Target, large ribosomal subunit protein bL21 from bacteria: MYIVFEKDGFQYVADKGDVLKLQKIDVPEGEKIIIDKVLLLKDNDNVEIGKPYIEGVKLEAEVVEHGHDPTIIVYKYKRRKNYRRKKGHRQLYTRVKITNVLREE

Starting design, an 87-residue minibinder: GELEEEVERELREVLRFMSRRVMRKFIEWLSEYEGESLLDALIKIARKVDDKEYAIPLAPMINVARIDESFTARQGIEVIREFLRSQ

The two are predicted to dock like this:
Amino acid sequence: MYIVFEKDGFQYVADKGDVLKLQKIDVPEGEKIIIDKVLLLKDNDNVEIGKPYIEGVKLEAEVVEHGHDPTIIVYKYKRRKNYRRKKGHRQLYTRVKITNVLREE
Amino acid sequence: GELEEEVERELREVLRFMSRRVMRKFIEWLSEYEGESLLDALIKIARKVDDKEYAIPLAPMINVARIDESFTARQGIEVIREFLRSQ
């Protein structure tokens, strides 16, 4: 089963149980979030497609960690990128685990 | 018409997030359904495709195709080909 969903204007694809990086979400590690914009669910030949979101379907996810881009990018582009990257070196992410697909009747 | 132009414009927006390899794969798949609407073709592709790499563009393309259900898979192929050549 894979799931296409949207969070804060970005689209992602994952399987149930996957851990993936999302754009930063202000929720403490270990807490759960609900993703309410699910575009597509595929389970073998069974495909549910939203218009644009599937009604009555949400995802439950657990916040695993927060992080930011590694310093390696700064090292590679030190001369040309320093001025811009020093201002935007805070490329932040939140790693989440998709724990459940929630369905309402 | 107006709706046809809107489908083309919105489809190009989805294509901006696709690699050339993914775009070529959609041309290949859509070619099986040239006589059908783009919407019907994409739904059939969604049922057959298991690879997550194609799922991200597939969902928004289906919703674009809903704008004008008379828009054909052949027209979609032409938009993708033109986009590939212009990039």
């Amino acid at each position: 089963m894979y799931i296409v969903f949207e969070k804060d204007g970005f689209q992602y694809v994952a399987d149930k149980g996957d851990v993936l990086k999302l754009q930063k979400i202000d929720v403490p590690e270990g807490e759960k979030i609900i993703i309410d914009k699910v575009l597509l669910l595929k389970d073998n030949d069974n495909v549910e497609i939203g218009k644009p979101y599937i009604e009555g379907v949400k995802l439950e996810a657990e916040v695993v960690e927060h992080g930011h881009d590694p310093t390696i990018i700064v090292y590679k582009y030190k001369r040309r990128k320093n001025y811009r990257r020093k201002k935007g070196h805070r490329q932040l992410y939140t790693r989440v685990k998709i724990t459940n697909v929630l369905r309402e009747e | 018409g107006e709706l046809e132009e809107e489908v083309e414009r919105e489809l190009r927006e989805v294509l901006r997030f696709m690699s050339r390899r993914v775009m070529r794969k959609f041309i290949e798949w859509l070619s099986e359904y040239e006589g059908e609407s783009l919407l019907d073709a994409l739904i059939k592709i969604a049922r057959k495709v298991d690879d997550k790499e194609y799922a991200i563009p597939l969902a928004p393309m289906i919703n674009v195709a809903r704008i004008d259900e008379s828009f054909t898979a052949r027209q979609g192929i032409e938009v993708i080909r033109e986009f590939l050549r212009s990039q």

The site lay on the target's strands and adjoining loops. Binder helix 3 hydrogen-bonded to target Lys42 through the backbone of Ala46 and Arg47, and Asp50 in the next loop added a salt bridge. Binder helix 4 covered a largely nonpolar surface formed by target Tyr2, Val13, Leu39, Leu40, Ile49 and Pro52. At one end of this helix, Lys52 paired with target Asp15 and Asp18; at the other, Arg66 met target Gly50 and Lys51.

All structures and outcomes here were computed rather than measured, so real binding may differ. Each trial mutated the parent, meaning the best design up to that point.

## Trial 1

R47Y with R66Y was predicted to diminish binding. In the parent, binder Arg47 lay against target Val47, while Arg66 hydrogen-bonded to the backbone of target Gly50. Rigid rings may have suited these spots less than flexible side chains, but the variant could not be placed reliably.

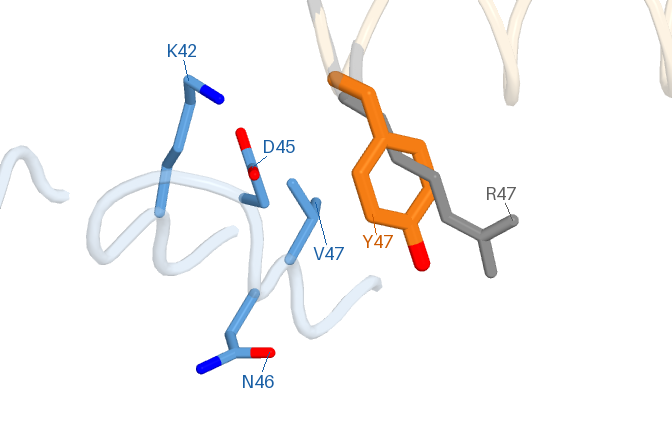
R47Y overlaid on the parent's pose near target Lys42, Asp45 and Val47, with the old side chain gray, the new one orange and target residues blue. These views use one predicted model apiece and draw its polar contacts as dashes; some don't hold up in repeat predictions, and the text doesn't count them.

## Trial 2

The pair K48Q and R66K was predicted to bind worse. Binder Lys48, in helix 3, had only grazed target Lys42. Lysine at 66 kept a positive charge but offered fewer hydrogen-bond donors for the target backbone. With the pose uncertain, the cause stayed unclear.

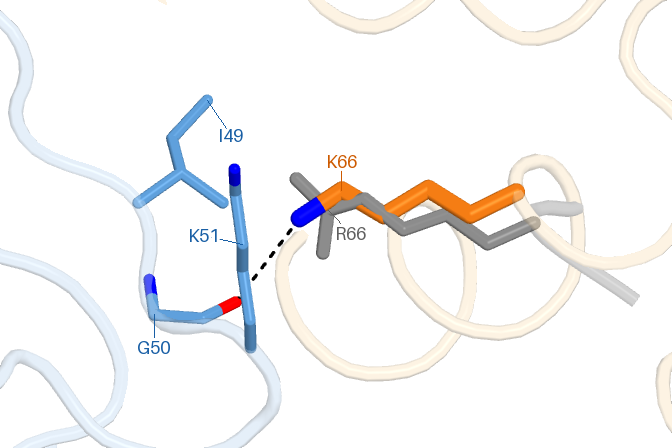
R66K with target Ile49, Gly50 and Lys51.

## Trial 3

L58I and P60N, both in helix 4, were predicted to boost binding greatly. Binder Pro60 had merely brushed target Gln11, whereas Asn60 hydrogen-bonded to it. Ile58 lightly touched target Tyr2 and Leu40, where leucine had made no lasting contact. Nearby, binder Ala55 gained contact with target Val13, and Ile56 with Gln11 and Tyr12.

Removing proline restored a backbone NH and may have let the helix settle closer, although the two mutations' contributions were not separated. This variant became the parent.

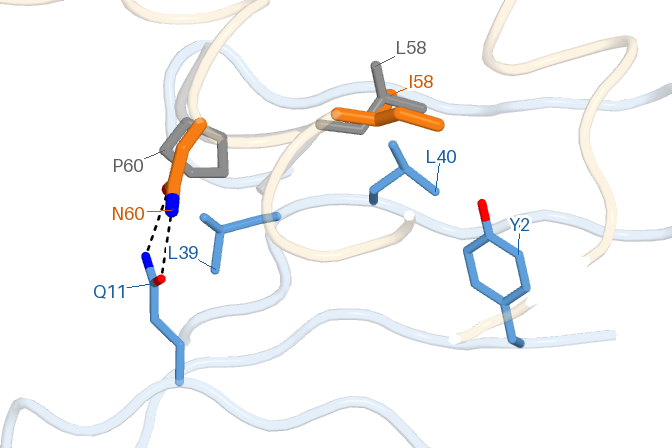
P60N and L58I with target Tyr2, Gln11, Leu39 and Leu40.

## Trial 4

A46D with N63I was predicted to be very damaging, and no dependable pose emerged. Binder Ala46 had bonded to target Lys42 through its backbone, and Asn63 had rested on target Pro52. Aspartate may have been too large or polar for such a close approach, though Ile63 could also have contributed.

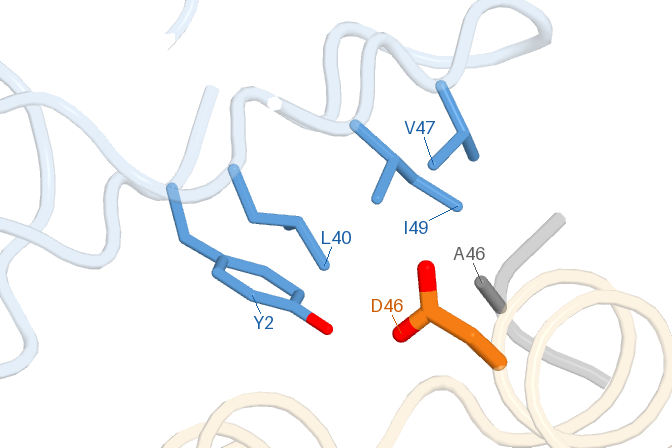
A46D with target Tyr2, Leu40, Val47 and Ile49.

## Trial 5

Combining I56V and N60F was predicted to diminish binding sharply. Binder Ile56 had packed against target Gln11, Tyr12 and Val13, which the shorter valine only skimmed. Phe60 lay against Gln11 but could not replace asparagine's hydrogen bond. Either loss could have mattered.

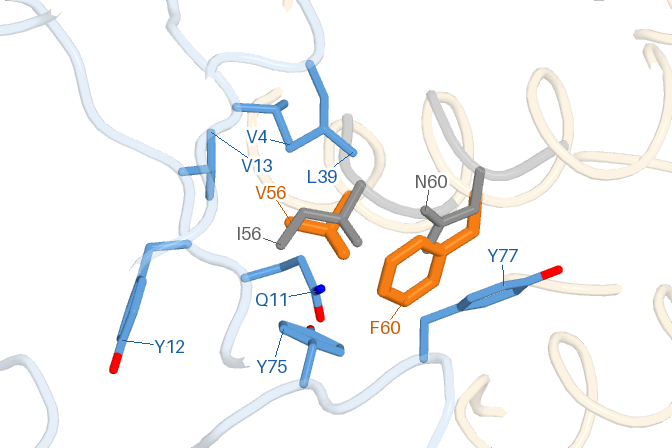
I56V and N60F with target Val4, Gln11, Tyr12 and Val13.

## Trial 6

The variant carrying A46Q and I58Q was predicted to bind far worse. Its placement was uncertain, but both mutations put polar amides where nonpolar side chains had been: binder Ala46 beside the target backbone, and Ile58 near target Tyr2 and Leu40. The amides may have lacked room or hydrogen-bond partners.

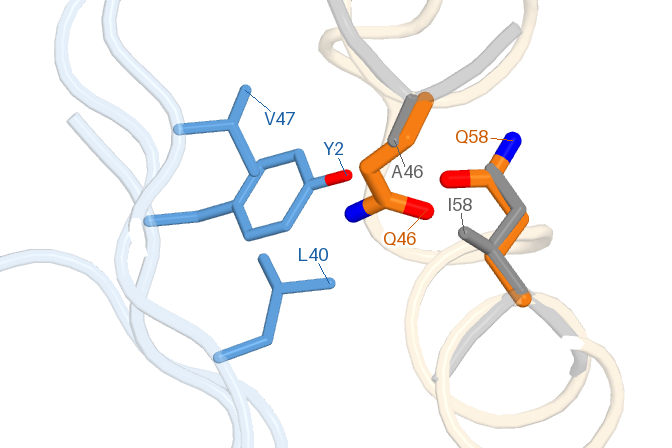
A46Q and I58Q overlaid on the parent's pose near target Tyr2, Leu40 and Val47.

## Trial 7

Together, R47F, V49T and I58F were predicted to be highly damaging. Binder Phe47 kept arginine's contacts, and Phe58 touched the target as lightly as isoleucine had. Thr49, in the loop, gained a backbone hydrogen bond to target Lys42, while binder Ala46 lost its own. This exchange suggested a shift in register but did not clearly explain so large a drop.

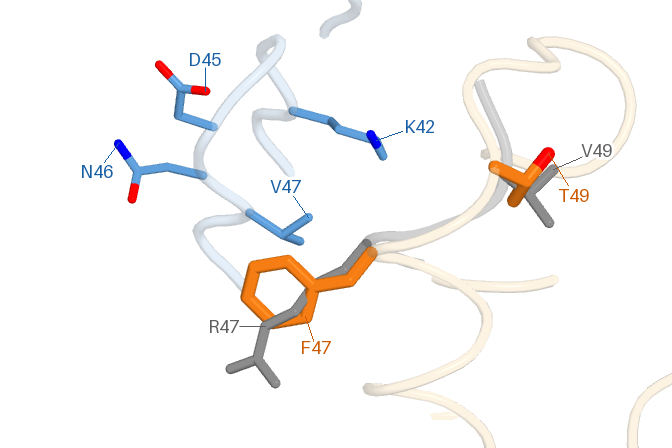
R47F and V49T with target Lys42, Asp45 and Val47.

## Trial 8

A46R, K52R and A55F were predicted to diminish binding severely, leaving no trustworthy pose. Binder Lys52 had formed salt bridges with target Asp15 and Asp18, and Ala55 had sat against target Tyr2 and Val13. Since arginine preserved the charge at 52, crowding at the two alanine positions seemed the likelier cause.

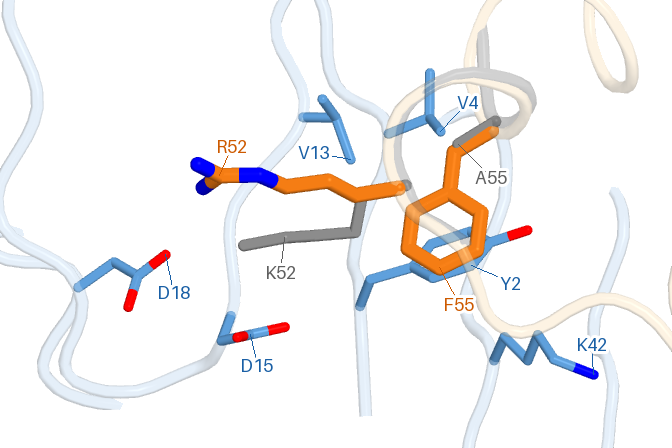
K52R and A55F overlaid on the parent's pose near target Tyr2, Val13, Asp15 and Asp18.

## Trial 9

With R47H, D50L and I56Y, the design was predicted to bind much worse. Binder His47 retained arginine's contacts, but Leu50 replaced the salt bridge to target Lys42 with simple packing. Tyr56 held on to target Gln11 while losing Tyr12 and Val13, suggesting that a ring fitted poorly there.

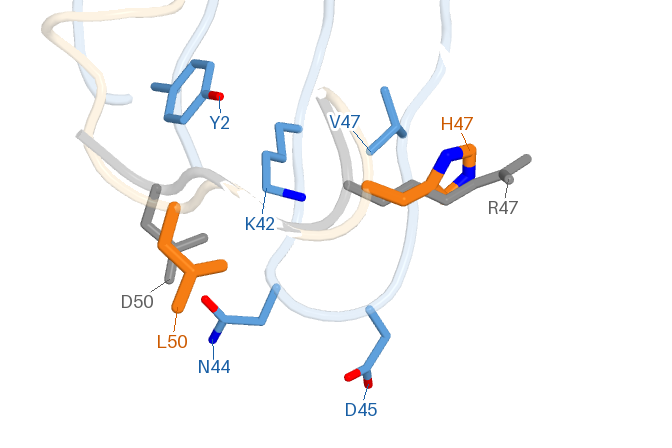
R47H and D50L with target Lys42, Asn44, Asp45 and Val47.

## Trial 10

The conservative set D50N, D51E and I56L was predicted to diminish binding. Binder Asn50 hydrogen-bonded to target Lys42 but lacked aspartate's charge. Glu51, also in the loop, gained only a faint contact with target Tyr2. Leu56 kept target Gln11 and Val13 but lost Tyr12, so both charge and side-chain branching may have counted.

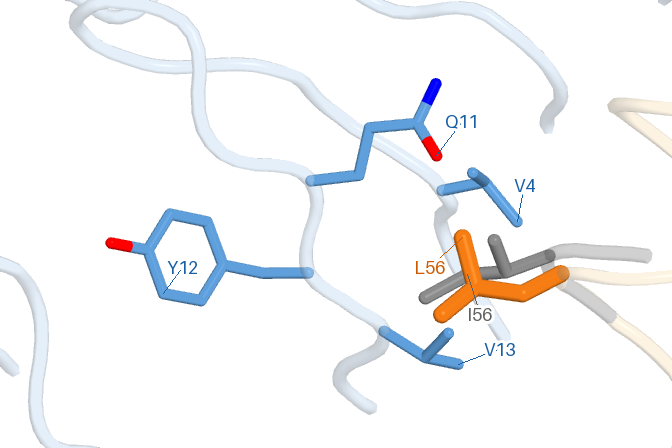
I56L with target Val4, Gln11, Tyr12 and Val13.

## Trial 11

I43W, K48Q and A59F were predicted to be tolerated, with little net change. Binder Trp43, in helix 3, added target Val47 to isoleucine's contact with Ile49, while Gln48 stayed peripheral. Phe59 reached beyond target Leu39 and Leu40 to Ile49 and Pro52.

Other contacts shifted, and binder Arg47, Ala55 and Asn63 lost their packing on target Val47, Val13 and Pro52, respectively. Gains and losses may have cancelled, and the parent was kept.

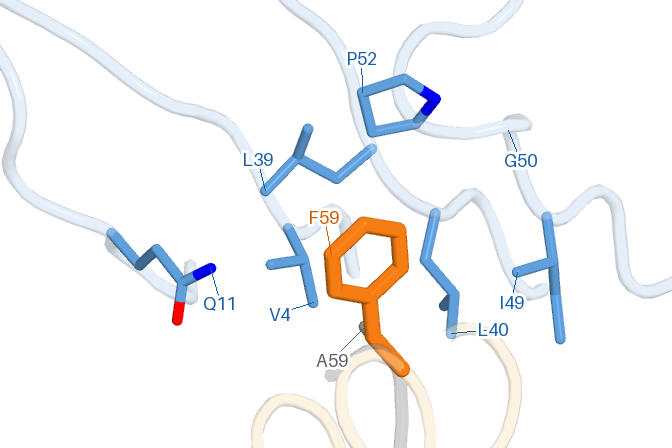
A59F with target Leu39, Leu40, Ile49 and Pro52.

## Trial 12

Pairing I56M with I58N was predicted to be strongly damaging. The variant could not be positioned with confidence. Methionine may have fitted target Gln11, Tyr12 and Val13 less snugly than isoleucine, while asparagine at binder position 58 sacrificed nonpolar surface and may have weakened helix 4.

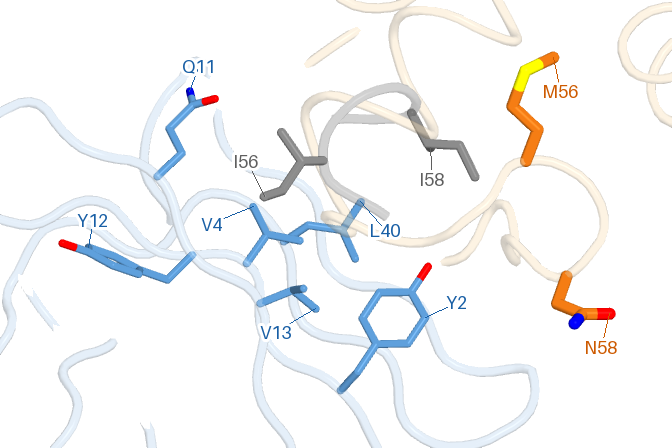
I56M and I58N overlaid on the parent's pose near target Tyr2, Gln11, Tyr12, Val13 and Leu40.

## Trial 13

A59F with R66T was predicted to leave binding about the same. Binder Phe59 again reached target Ile49 and Pro52, while Asn63 lost Pro52 and Ile43 lost Ile49. Thr66 gave up arginine's packing on target Lys51 but also removed a positive charge from beside it. Both mutations appeared to be trade-offs, and neither was carried forward.

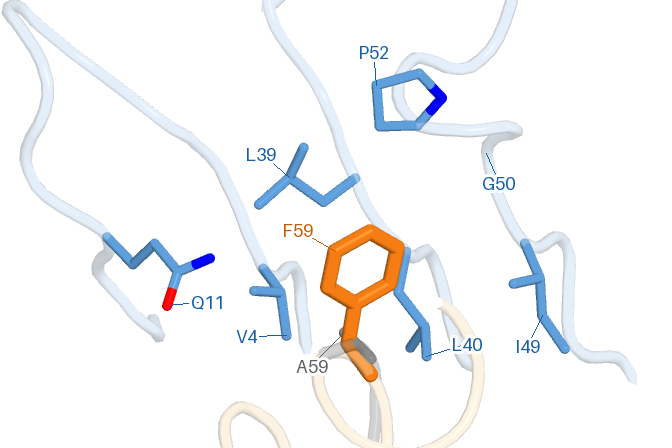
A59F with target Leu39, Leu40, Ile49 and Pro52.

## Trial 14

V22I, W29F and R66Q were predicted to be advantageous. Binder Arg66 had lain against the like-charged target Lys51, whereas neutral Gln66 hydrogen-bonded to the backbone of target Gly50, plausibly without that repulsion. Binder Arg47 gained contact with target Asp45, though Ile43 and Lys52 each lost some packing.

Positions 22 and 29, in helix 2, made no consistent target contact before or after, but could have helped through the binder's fold. All three mutations passed into the new parent.

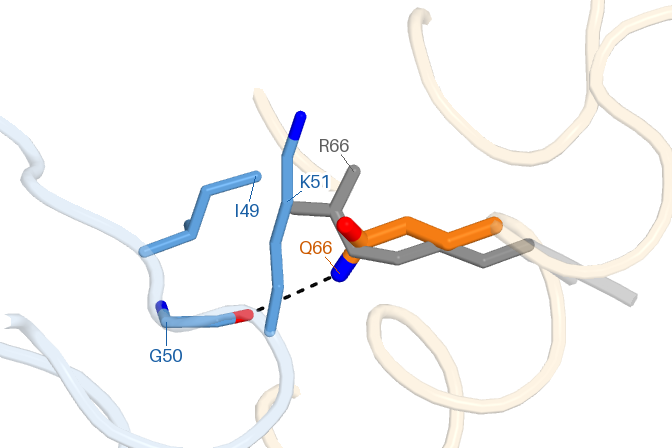
R66Q with target Ile49, Gly50 and Lys51.

## Trial 15

Introducing R47H, D50W and Q66W was predicted to diminish binding. Binder His47 lost arginine's contact with target Asp45. Trp50 spread over target Tyr2, Lys42 and Asn44 at the cost of the salt bridge, and Trp66 traded the bond to target Gly50 for packing on Lys51. The added surface apparently did not repay the lost polar interactions.

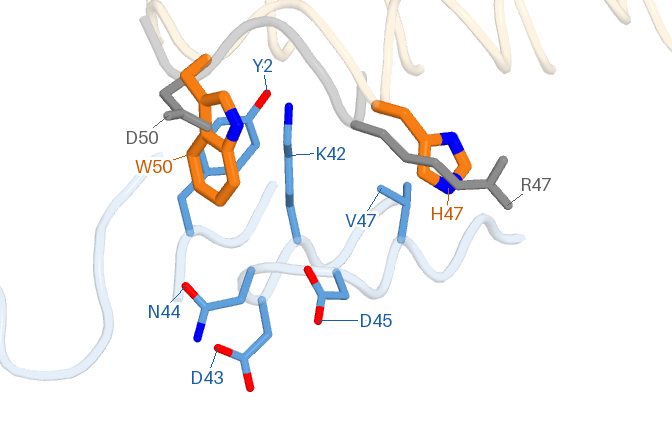
R47H and D50W with target Tyr2, Lys42, Asn44, Asp45 and Val47.

## Trial 16

The A55V and Q66W variant was predicted to bind far worse. Binder Val55 kept target Tyr2 but contacted Val4 instead of Val13, and Trp66 again forfeited the bond to target Gly50. Binder Ala46, Arg47 and Ala59 also lost contacts, suggesting that even a little extra bulk at 55 may have displaced the binder.

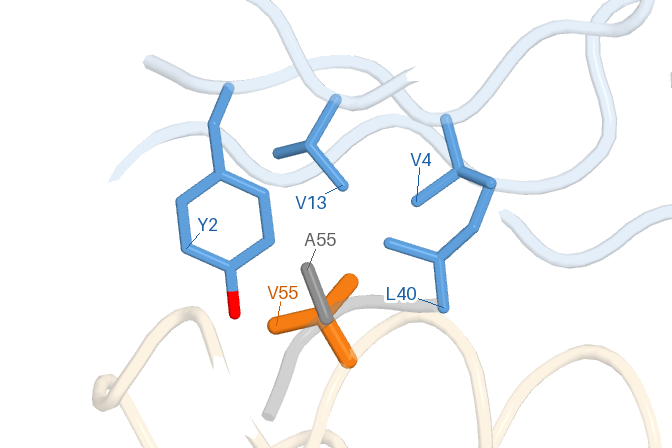
A55V with target Tyr2, Val4, Val13 and Leu40.

## Trial 17

L39I, A59Q and I62L were predicted to diminish binding greatly. Binder position 39, in helix 3, lost its faint contact with target Ile49, while Leu62 preserved isoleucine's packing on it. Gln59 contacted target Val4 and Leu39, where alanine had met Val4 and Leu40. Since phenylalanine had been tolerated at 59, polarity seemed a likelier problem than size.

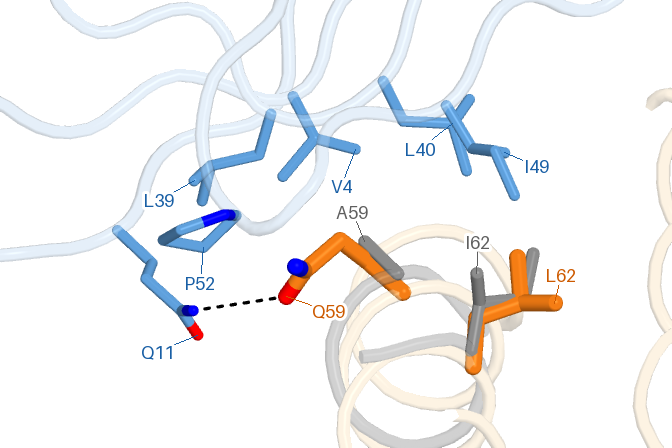
A59Q and I62L with target Val4, Leu39, Leu40 and Ile49.

## Trial 18

As a group, R47E, I56A and I62T were predicted to be damaging. Binder Glu47 kept its backbone bond but lost contact with target Asp45, whose charge it now shared. Ala56 only grazed the strand that isoleucine had covered, and Thr62 offered target Ile49 a smaller, more polar partner. Any of these could have contributed.

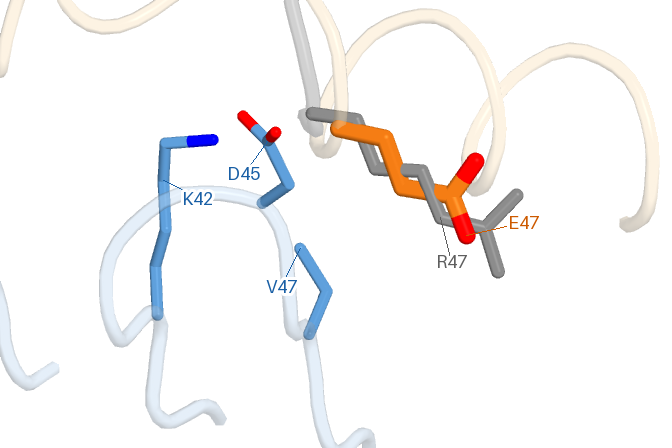
R47E with target Lys42, Asp45 and Val47.

## Trial 19

A46P with D50L was predicted to be severely damaging. Binder Pro46 still touched target Val47, but the backbone hydrogen bonds from positions 46 and 47 to target Lys42 vanished, as did Arg47's packing. Proline may have distorted this part of helix 3. Leu50 also removed the salt bridge, leaving Lys42 without these polar partners.

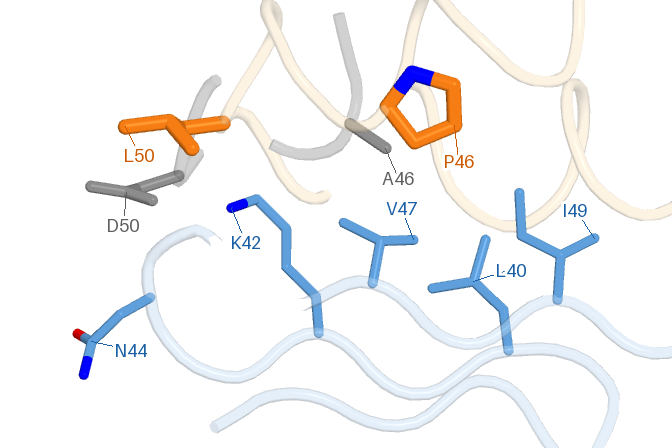
A46P and D50L with target Leu40, Lys42, Asn44 and Val47.

## The best design and what the target favors

The best design came from trial 14 and carried V22I, W29F, L58I, P60N and R66Q: GELEEEVERELREVLRFMSRRIMRKFIEFLSEYEGESLLDALIKIARKVDDKEYAIPIANMINVAQIDESFTARQGIEVIREFLRSQ

It had a confidently modelled interface and was predicted to bind far better than the starting design.

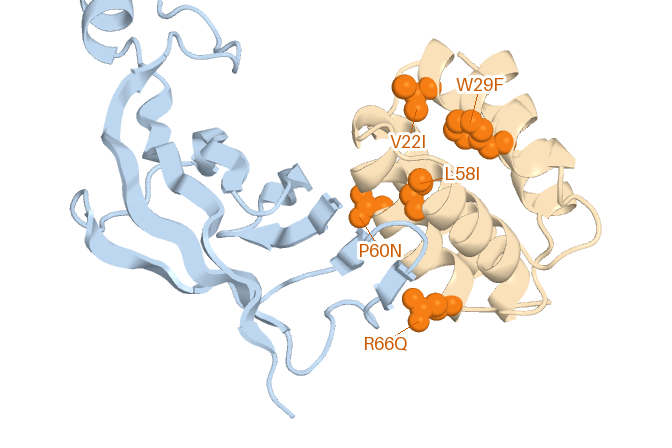
The final complex, with the target pale blue, the binder pale orange and side chains changed from the start as orange spheres.

Every trial combined mutations, so preferences at single positions remained inferences. Around target Lys42, the predictions favored small Ala46 and Arg47 making backbone hydrogen bonds, with negatively charged Asp50 supplying a salt bridge. Every variant that altered one of these binder residues fared worse.

Along helix 4, they favored Lys52 opposite target Asp15 and Asp18, small Ala55 against Tyr2 and Val13, and branched Ile56 across Gln11, Tyr12 and Val13. Nonpolar residues suited binder positions 58, 59 and 62, with isoleucine at 58 and 62 and either alanine or phenylalanine at 59. Neutral amides completed the interface: Asn60 bonded to target Gln11, Asn63 rested on Pro52, and Gln66 bonded to the Gly50 backbone.

The predictions argued against enlarging binder positions 46 or 55, placing proline at 46 or 60, reshaping Ile56, making 58 or 59 polar, and trading the polar interactions at 50, 60 or 66 for hydrophobic bulk.